Designing a nanobody against aspartyl-tRNA amidotransferase

The target is a protein annotated as aspartyl-tRNA amidotransferase, and the sequence used here may be a single domain of it. The binder, a nanobody, sits on a largely helical surface rich in glutamate.

Target sequence: MSLRKQIMDDLKAAMKAGQSDKVSQIRGITAKIKDLDVAARASGAEVADPDIISALRSMIKSRTESAKMYRDGGRPELAENEEGEIATIQSYLPPELSEGTLKAAIEEAVKATGAASMKDMGKVMGVLKERFGADLDPAKASGLVKARLSA

Starting nanobody: DVQLVESGGGLVQPGGSLRLSCAASGFIFSLHKMGWFRQAPGKEREFIGAISSRSGRTFYAVSVKGRFTISRDNSKNTLYLQMNSLRPEDTAVYYCAATTEATLLVSSFDYWGQGTLVTVSS

A model of the two together, with the target as the first chain:
């Protein structure tokens, strides 16, 4: 089942169950997918599940920043609204790769590429992306690769 | 020092129920979002559900929705997981965890318990 179909089915179920917060949260996701569809038509591409996953990670990052701003500004009720949205969005992402799994894979990739410095960042990231596909969060992985190559 | 101590695990038949508790100390429980995770042998740790620090809002993984209920008692610094309609695939070590971060990733949680084993088998 595609991620797009799962999200649409969940929207229908939330509407049927009268879950207004969940409906609002999922509509934010479907709006983002529609934006991706519009942009993809211009280039002749089709939006696949990895594209949707990448957009969902970006949405989580934005809402994490908003939640921090609301808490720092003494508005914890608004921060919890952002956190509720994050929870819904996160439910569509693949499970997080553990730091241990990533560190081990980074060591293997460094060995395989002969990487020695930050100039080799792209080579290492390429190996990780090939191995894990959409399961890899590029932001988390790049941070760990940077830490390894600058040690 | 921070402690999260899970209890209530054990052997139960399919269709049965179990209630897990997590006793917390060493941090301000009422300011932390609390979560339950589980890990079957050879698998990554899996998010089960969470409960907010302030509003009591709960969030559940699809695999347990409708069967599991999370609650907390801030006066007792205790988190609960009521598990109903248990299935063999629910067999795992169950972990209690605490965070003040916005996300519900394993990496988001600062404090973890040692886990309690739940086995669902006939």
């Amino acid at each position: 089942m595609s991620l797009r179909k799962q999200i649409m089915d969940d929207l229908k179920a939330a509407m049927k169950a009268g879950q207004s917060d969940k409906v609002s949260q999922i509509r934010g996701i479907t709006a983002k997918i529609k934006d991706l569809d519009v942009a993809a038509r211009a280039s002749g591409a089709e939006v696949a599940d990895p594209d949707i996953i990448s957009a969902l990670r970006s949405m989580i990052k934005s809402r994490t920043e908003s939640a921090k701003m609301y808490r720092d500004g003494g508005r914890p009720e608004l921060a919890e609204n952002e956190e509720g949205e994050i929870a819904t969005i996160q439910s569509y992402l693949p499970p997080e790769l553990s730091e241990g799994t990533l560190k081990a894979a980074i060591e293997e990739a460094v060995k395989a590429t002969g990487a020695a410095s930050m100039k080799d960042m792209g080579k290492v990231m390429g190996v990780l992306k090939e191995r894990f596909g959409a399961d890899l969060d590029p932001a988390k992985a790049s941070g760990l690769v940077k830490a390894r190559l600058s040690a | 020092d921070v402690q999260l101590v899970e209890s209530g695990g054990g052997l139960v038949q399919p269709g049965g129920s179990l209630r897990l508790s997590c006793a917390a100390s060493g941090f301000i429980f009422s300011l932390h979002k609390m979560g339950w995770f589980r890990q079957a042998p050879g698998k990554e740790r899996e998010f089960i559900g969470a409960i907010s620090s302030r509003s009591g809002r709960t969030f559940y993984a699809v695999s347990v929705k409708g069967r599991f209920t999370i609650s907390r008692d801030n006066s007792k610094n205790t988190l609960y997981l009521q598990m109903n309609s248990l299935r063999p695939e629910d067999t795992a070590v169950y972990y209690c965890a605490a965070t003040t971060e916005a996300t519900l990733l394993v990496s988001s949680f600062d404090y973890w318990g040692q886990g309690t084993l739940v086995t669902v088998s006939s």

The site runs along a target helix bearing Pro76, Glu80, Glu83, Ile86, Ala87 and Gln90, and continues to Glu96. The nanobody's CDR2 loop lies near Glu80, its CDR1 loop reaches Glu83, and its CDR3 loop stretches from Glu83 to Glu96. Numbering is sequential along each chain and follows no antibody scheme.

All structures and binding effects here are computed predictions, not laboratory measurements. Each round tests mutations on the parent, meaning the best design so far.

Problem 1. How does p.Arg54Ser/p.Thr99Ser/p.Ala102Val compare with the starting nanobody?

Solution. It ranks far worse. In the parent, binder Arg54 lies against target Pro76 and Glu80, binder Ala102 fits against Thr64 and Glu83, and binder Thr99 makes no lasting contact. The variant cannot be placed reliably on the target, so its contacts cannot explain the loss.

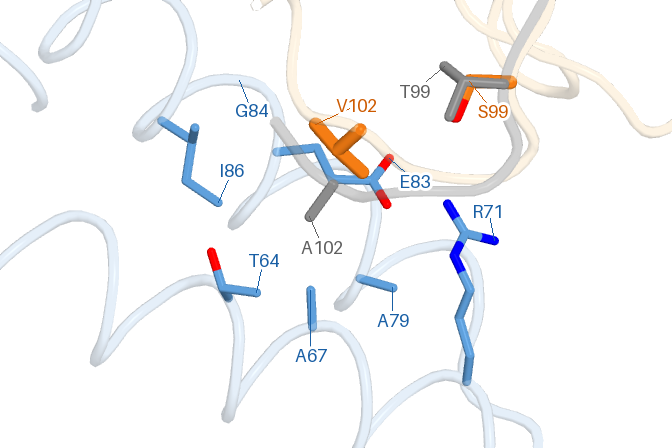
Mutations p.Ala102Val and p.Thr99Ser overlaid on the parent's pose near Thr64 and Glu83, with old side chains gray, new ones orange and target residues blue. The close-ups each come from a single predicted structure, whose polar contacts are dashed; the text goes by what most predictions agree on, which may be fewer bonds.

Problem 2. What does p.Phe59Leu/p.Thr103Ser/p.Leu105Asn do?

Solution. It is predicted to weaken binding greatly. The parent's Phe59 covers target Gly84 and Ala87, its Thr103 meets Ile86, and its Leu105 rests on Gln90 and Glu96. Each mutation removes nonpolar surface, a plausible cost, but the new arrangement is uncertain.

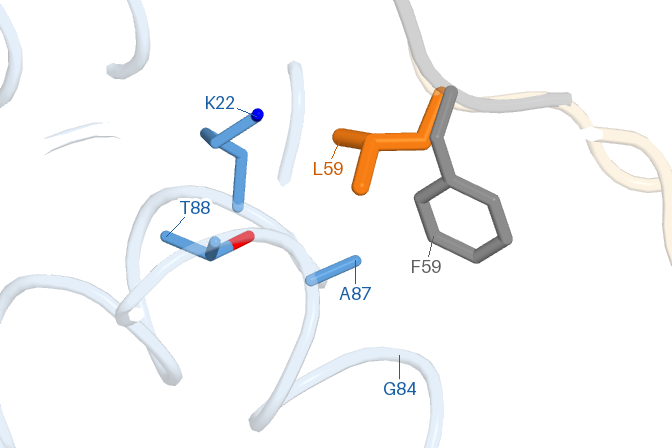
Mutation p.Phe59Leu on the parent's pose, beside target Gly84 and Ala87.

Problem 3. How does p.Ser52Arg fare in CDR2?

Solution. The variant is a much poorer predicted binder, with no dependable placement. Binder Ser52 only grazes target Glu80. Arginine might seem a natural partner for that acid, but there may be too little room for it.

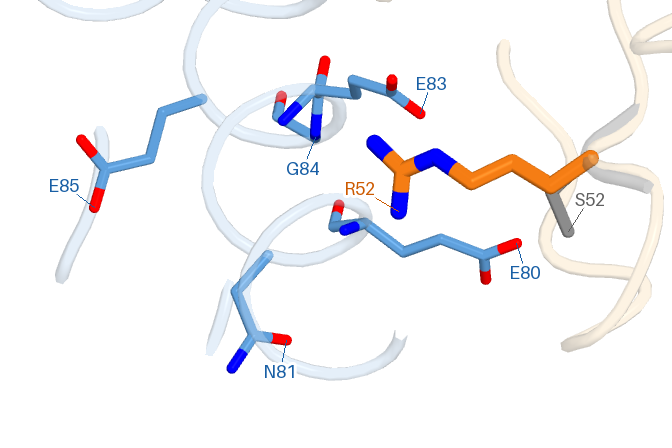
Mutation p.Ser52Arg on the parent's pose, near target Glu80, Asn81 and Gly84.

Problem 4. What follows from p.Ser52Lys/p.Ala102Tyr/p.Leu104His?

Solution. The modelled interaction gets far weaker. Large side chains replace binder Ser52, near target Glu80, and binder Ala102, against Thr64 and Glu83. A more polar ring replaces the leucine lying on target Ala87. Crowding is possible, though the new contacts are unresolved.

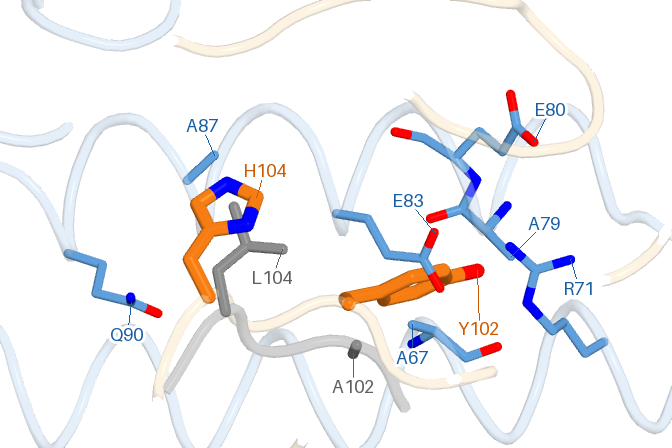
Mutations p.Ala102Tyr and p.Leu104His on the parent's pose, with target Ala67, Glu83 and Ala87.

Problem 5. Does p.Ser107Asn in CDR3 help or hurt?

Solution. It ranks far worse. Binder Ser107 hydrogen-bonds to target Glu96 through its backbone and its hydroxyl. Asparagine can also donate hydrogen bonds, but its longer amide may not suit the spacing. The variant gives no trustworthy complex to check this against.

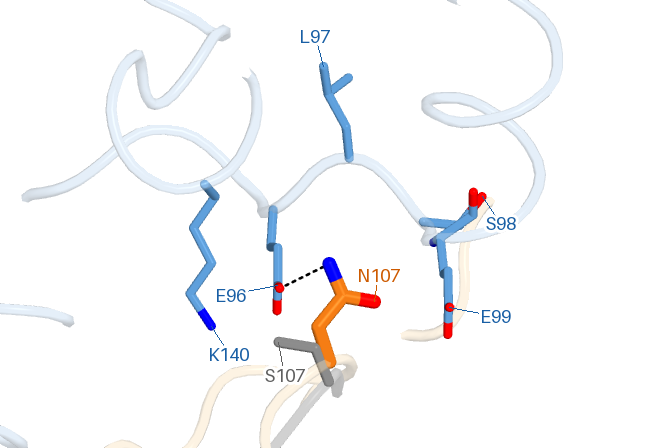
Mutation p.Ser107Asn with target Glu96, Ser98 and Lys140.

Problem 6. What is the effect of p.Lys33Asn in CDR1?

Solution. The variant is expected to be a much weaker binder, and its position on the target is unclear. Binder Lys33 forms a salt bridge with target Glu83. Asparagine is shorter and uncharged, so losing that pairing is the likely cause.

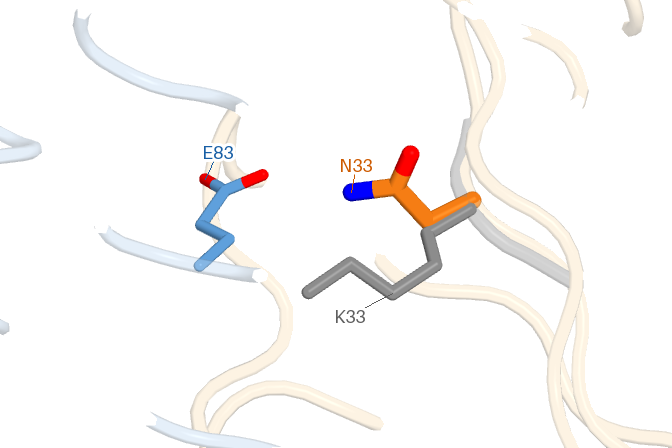
Mutation p.Lys33Asn on the parent's pose, with target Glu83.

Problem 7. Where does p.Arg54Lys/p.Leu104Trp/p.Leu105Ile rank?

Solution. It ranks worse. The binder keeps a positive charge at the position facing target Pro76 and Glu80, and hydrophobic groups at those facing Ala87, Gln90 and Glu96. Shape may therefore matter as well as chemical class, but no reliable structure shows which change is costly.

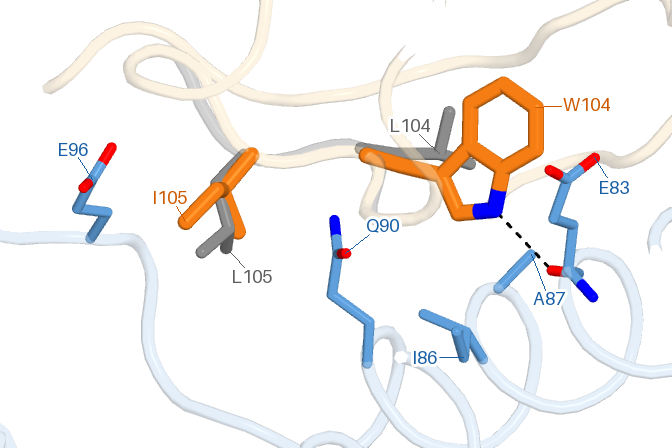
Mutations p.Leu104Trp and p.Leu105Ile with target Ala87, Gln90 and Glu96.

Problem 8. What happens with p.Arg54Ala/p.Leu104Asn/p.Val106Ala?

Solution. Predicted binding weakens sharply, so the starting design is still the parent. The mutations trim the side chain lying on target Pro76 and make the one on Ala87 polar. Binder Val106 bonds to target Glu96 through its backbone, which alanine could also do. Lost packing is a reasonable guess, as the variant's placement is unsettled.

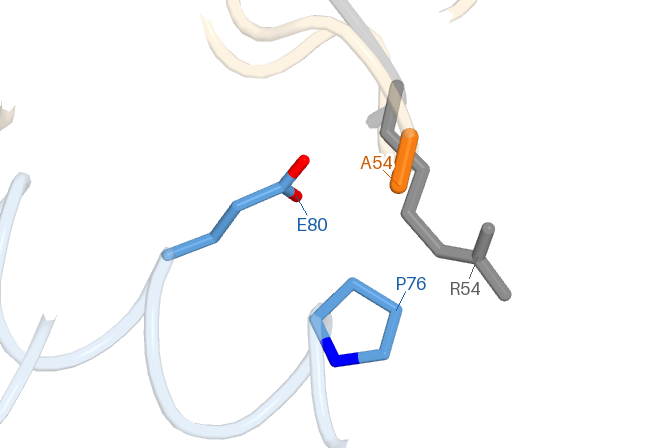
Mutation p.Arg54Ala with target Pro76 and Glu80.

Problem 9. How does p.Arg54Tyr fare?

Solution. It is predicted to strengthen binding, and the variant becomes the parent. Where arginine lies on target Pro76 and Glu80, tyrosine lies on Pro76 and Glu77, keeping the backbone hydrogen bond to Glu80. Binder Ser52 also gains a hydrogen bond to Glu80. Aromatic rings often stack well on proline, which may outweigh giving up a positive charge near these acids.

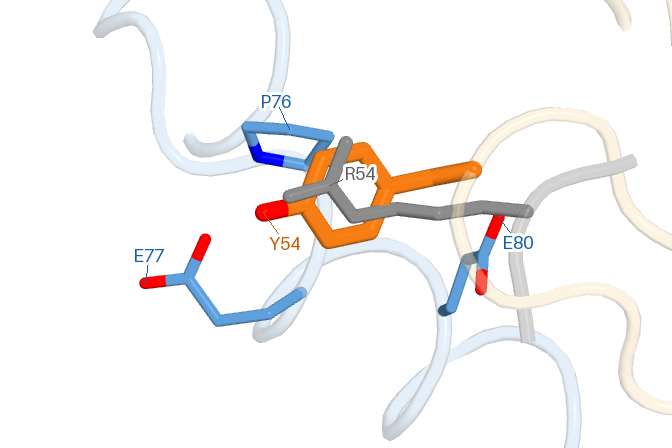
Mutation p.Arg54Tyr with target Pro76, Glu77 and Glu80.

Problem 10. What does p.Tyr54Ser/p.Leu104Phe/p.Leu105Tyr do to this parent?

Solution. The modelled interaction gets stronger, and all three mutations are carried forward. Binder Ser54 gives up the ring's packing but adds a side-chain hydrogen bond to target Glu80. Binder Phe104 keeps leucine's contact with Ala87 and backbone bond to Gln90, and also reaches Glu83 and Ile86, while binder Ala102 loses its packing against Glu83. Binder Tyr105 rests on Gln90 and Glu96, as leucine does. The wider reach of Phe104 may contribute, but no mutation is tested alone here.

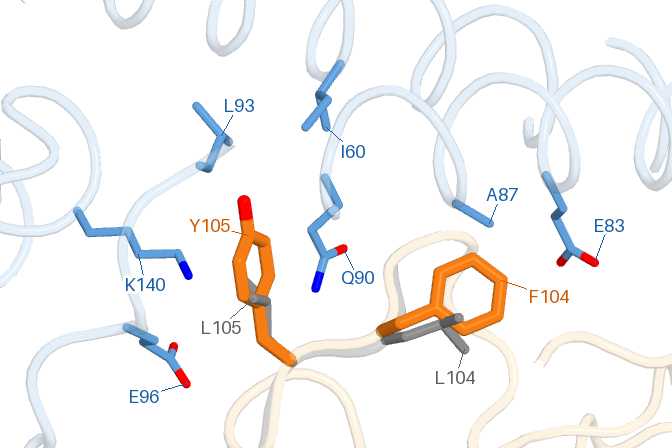
Mutations p.Leu104Phe and p.Leu105Tyr with target Glu83, Ala87, Gln90 and Glu96.

Problem 11. How does p.Ser52Lys/p.Ser55Lys/p.Tyr105Asn compare?

Solution. It is a far poorer predicted binder and cannot be positioned with confidence. The parent's Ser52 sits against target Glu80, and its Ser55 hydrogen-bonds to that acid through backbone and side chain. Lysines may disrupt this close fit despite their favorable charge, and asparagine offers less surface than tyrosine to target Gln90 and Glu96.

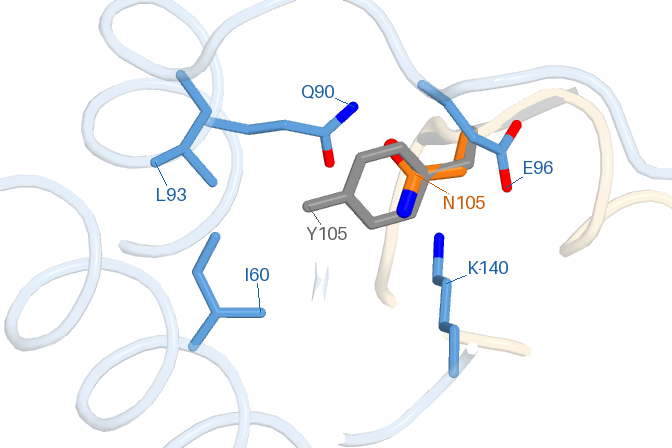
Mutation p.Tyr105Asn on the parent's pose, near target Gln90, Leu93 and Glu96.

Problem 12. What comes of p.Phe104Val/p.Tyr105Phe/p.Ser107Thr?

Solution. The variant ranks far worse, and its contacts are uncertain. Valine probably cannot span target Glu83, Ile86 and Ala87 as binder Phe104 does. The ring facing Gln90 also loses its hydroxyl, and threonine adds a methyl group where serine bonds to Glu96. Any of these could matter.

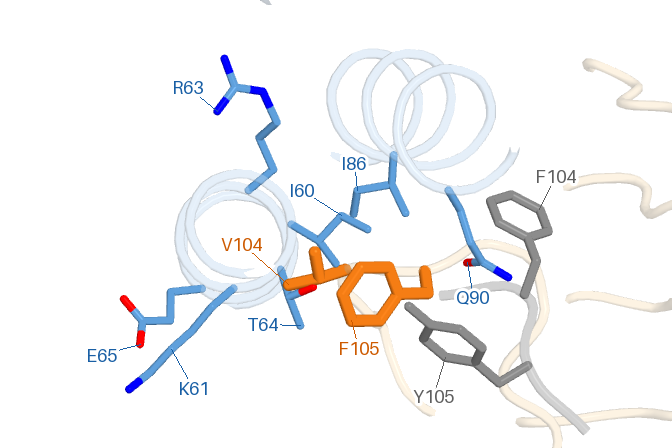
Mutations p.Tyr105Phe and p.Phe104Val on the parent's pose, with target Ile60, Ile86 and Gln90.

Problem 13. Does p.Ser53Leu in CDR2 help or hurt?

Solution. It is predicted to weaken binding. Binder Ser53 hydrogen-bonds to target Glu80, whereas leucine merely brushes Arg71. Binder Ser54 also loses its backbone bond to Glu80. Binder Ala102 regains contact with Glu83, apparently too little to compensate.

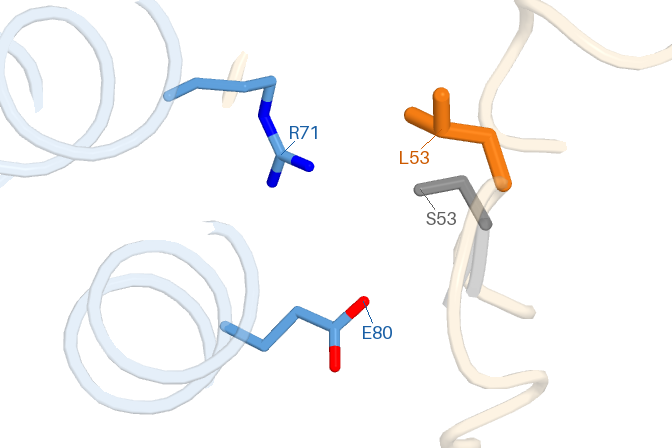
Mutation p.Ser53Leu with target Arg71 and Glu80.

Problem 14. What is expected of p.Arg57Ser/p.Phe104Gln/p.Ser107Trp?

Solution. It is expected to be a much weaker binder, with no clear arrangement on the target. The parent's Arg57 only skims target Glu80 and Asn81. Likelier costs are the loss of the ring on Ile86 and Ala87, and of the small hydroxyl at Glu96, though this round cannot separate them.

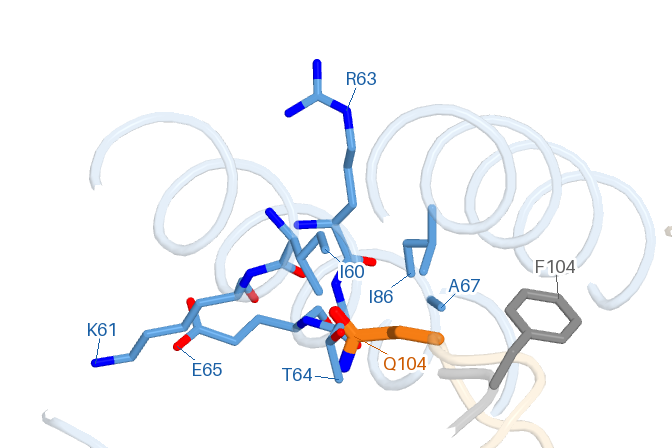
Mutation p.Phe104Gln on the parent's pose, with target Ile60, Thr64 and Ile86.

Problem 15. What does p.Ser107Gly do?

Solution. The modelled interaction gets far weaker, and the parent from round 10 stays. Serine's side-chain and backbone hydrogen bonds to target Glu96 give way to a faint contact, although binder Ala102 again meets Glu83. Glycine has no hydroxyl, and its flexibility may explain why the backbone bond goes too.

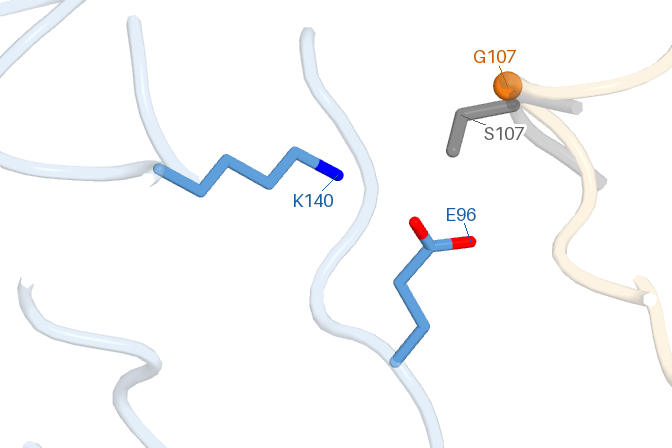
Mutation p.Ser107Gly with target Glu96 and Lys140.

Problem 16. Where does p.Ser54Phe rank?

Solution. It ranks better and becomes the parent. Phenylalanine trades serine's side-chain hydrogen bond for packing across target Pro76, Glu77 and Glu80, and the backbone bond to Glu80 remains. Binder Phe104 no longer lies against Glu83. Together with round 9, this suggests that the patch favors an aromatic ring, with or without a hydroxyl.

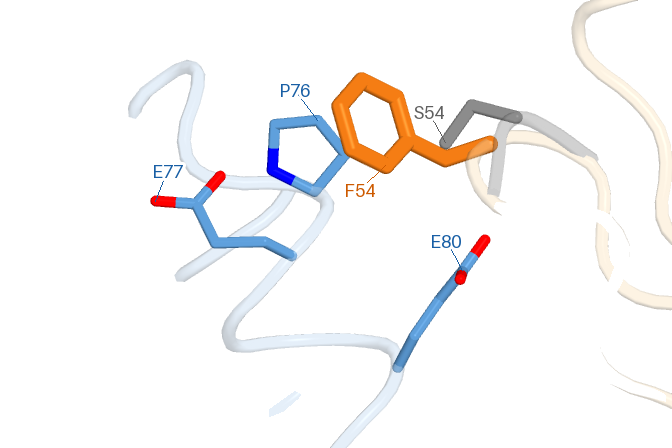
Mutation p.Ser54Phe with target Pro76, Glu77 and Glu80.

Problem 17. What is the effect of p.Ser53Gly?

Solution. Predicted binding is about the same, so the parent is kept. In this parent, Ser53 only lightly contacts target Arg71 and Glu80, so there may be little to lose. Glycine makes a backbone hydrogen bond to Glu80, and binder Lys33 and Phe104 gain packing against Glu83, without a clear benefit.

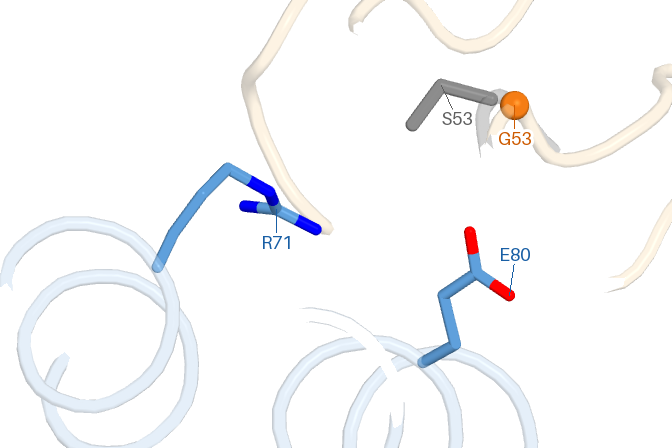
Mutation p.Ser53Gly with target Arg71 and Glu80.

The best design overall comes from round 16 and differs from the start by p.Arg54Phe/p.Leu104Phe/p.Leu105Tyr. It ranks far better than the starting nanobody, and its interface is predicted with confidence.

Final nanobody: DVQLVESGGGLVQPGGSLRLSCAASGFIFSLHKMGWFRQAPGKEREFIGAISSFSGRTFYAVSVKGRFTISRDNSKNTLYLQMNSLRPEDTAVYYCAATTEATFYVSSFDYWGQGTLVTVSS

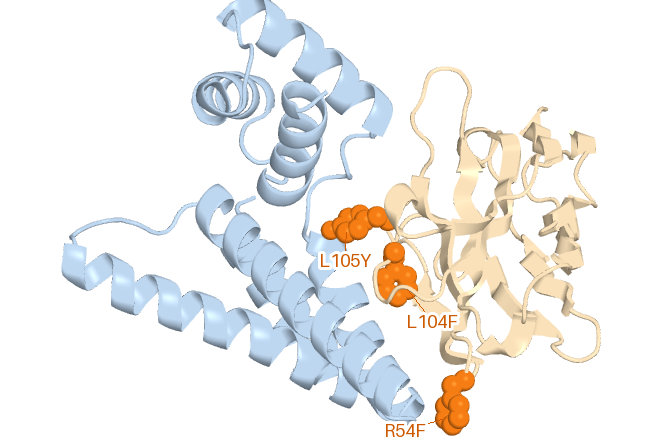
The whole final complex, with the target pale blue, the binder pale orange and side chains that differ from the start as orange spheres.

The predictions favor a binder that combines closely fitted polar contacts with aromatic packing. They favor binder Lys33 for its salt bridge to target Glu83, and small hydrogen-bonding residues, Ser52 and Ser55, at target Glu80. At target Glu96 they favor binder Ser107, supported by the backbone of Val106. Single mutations back these preferences at positions 33, 52 and 107.

For packing, the clearest preference is phenylalanine or tyrosine at binder position 54, over target Pro76 and Glu77. Binder Phe104, on Ile86 and Ala87, and binder Tyr105, on Gln90 and Glu96, are supported only as part of a combination. Binder Phe59 and Thr103 also lie against the helix, and framework Glu44 hydrogen-bonds to target Thr101, but their individual worth is untested.

The predictions disfavor bulky side chains at binder positions 52 and 53, asparagine in place of Lys33, and either enlarging or removing the side chain of Ser107. Although the site is acidic, every variant that adds positive charge near target Glu80 ranks far worse, so fit appears to count for more there than charge alone.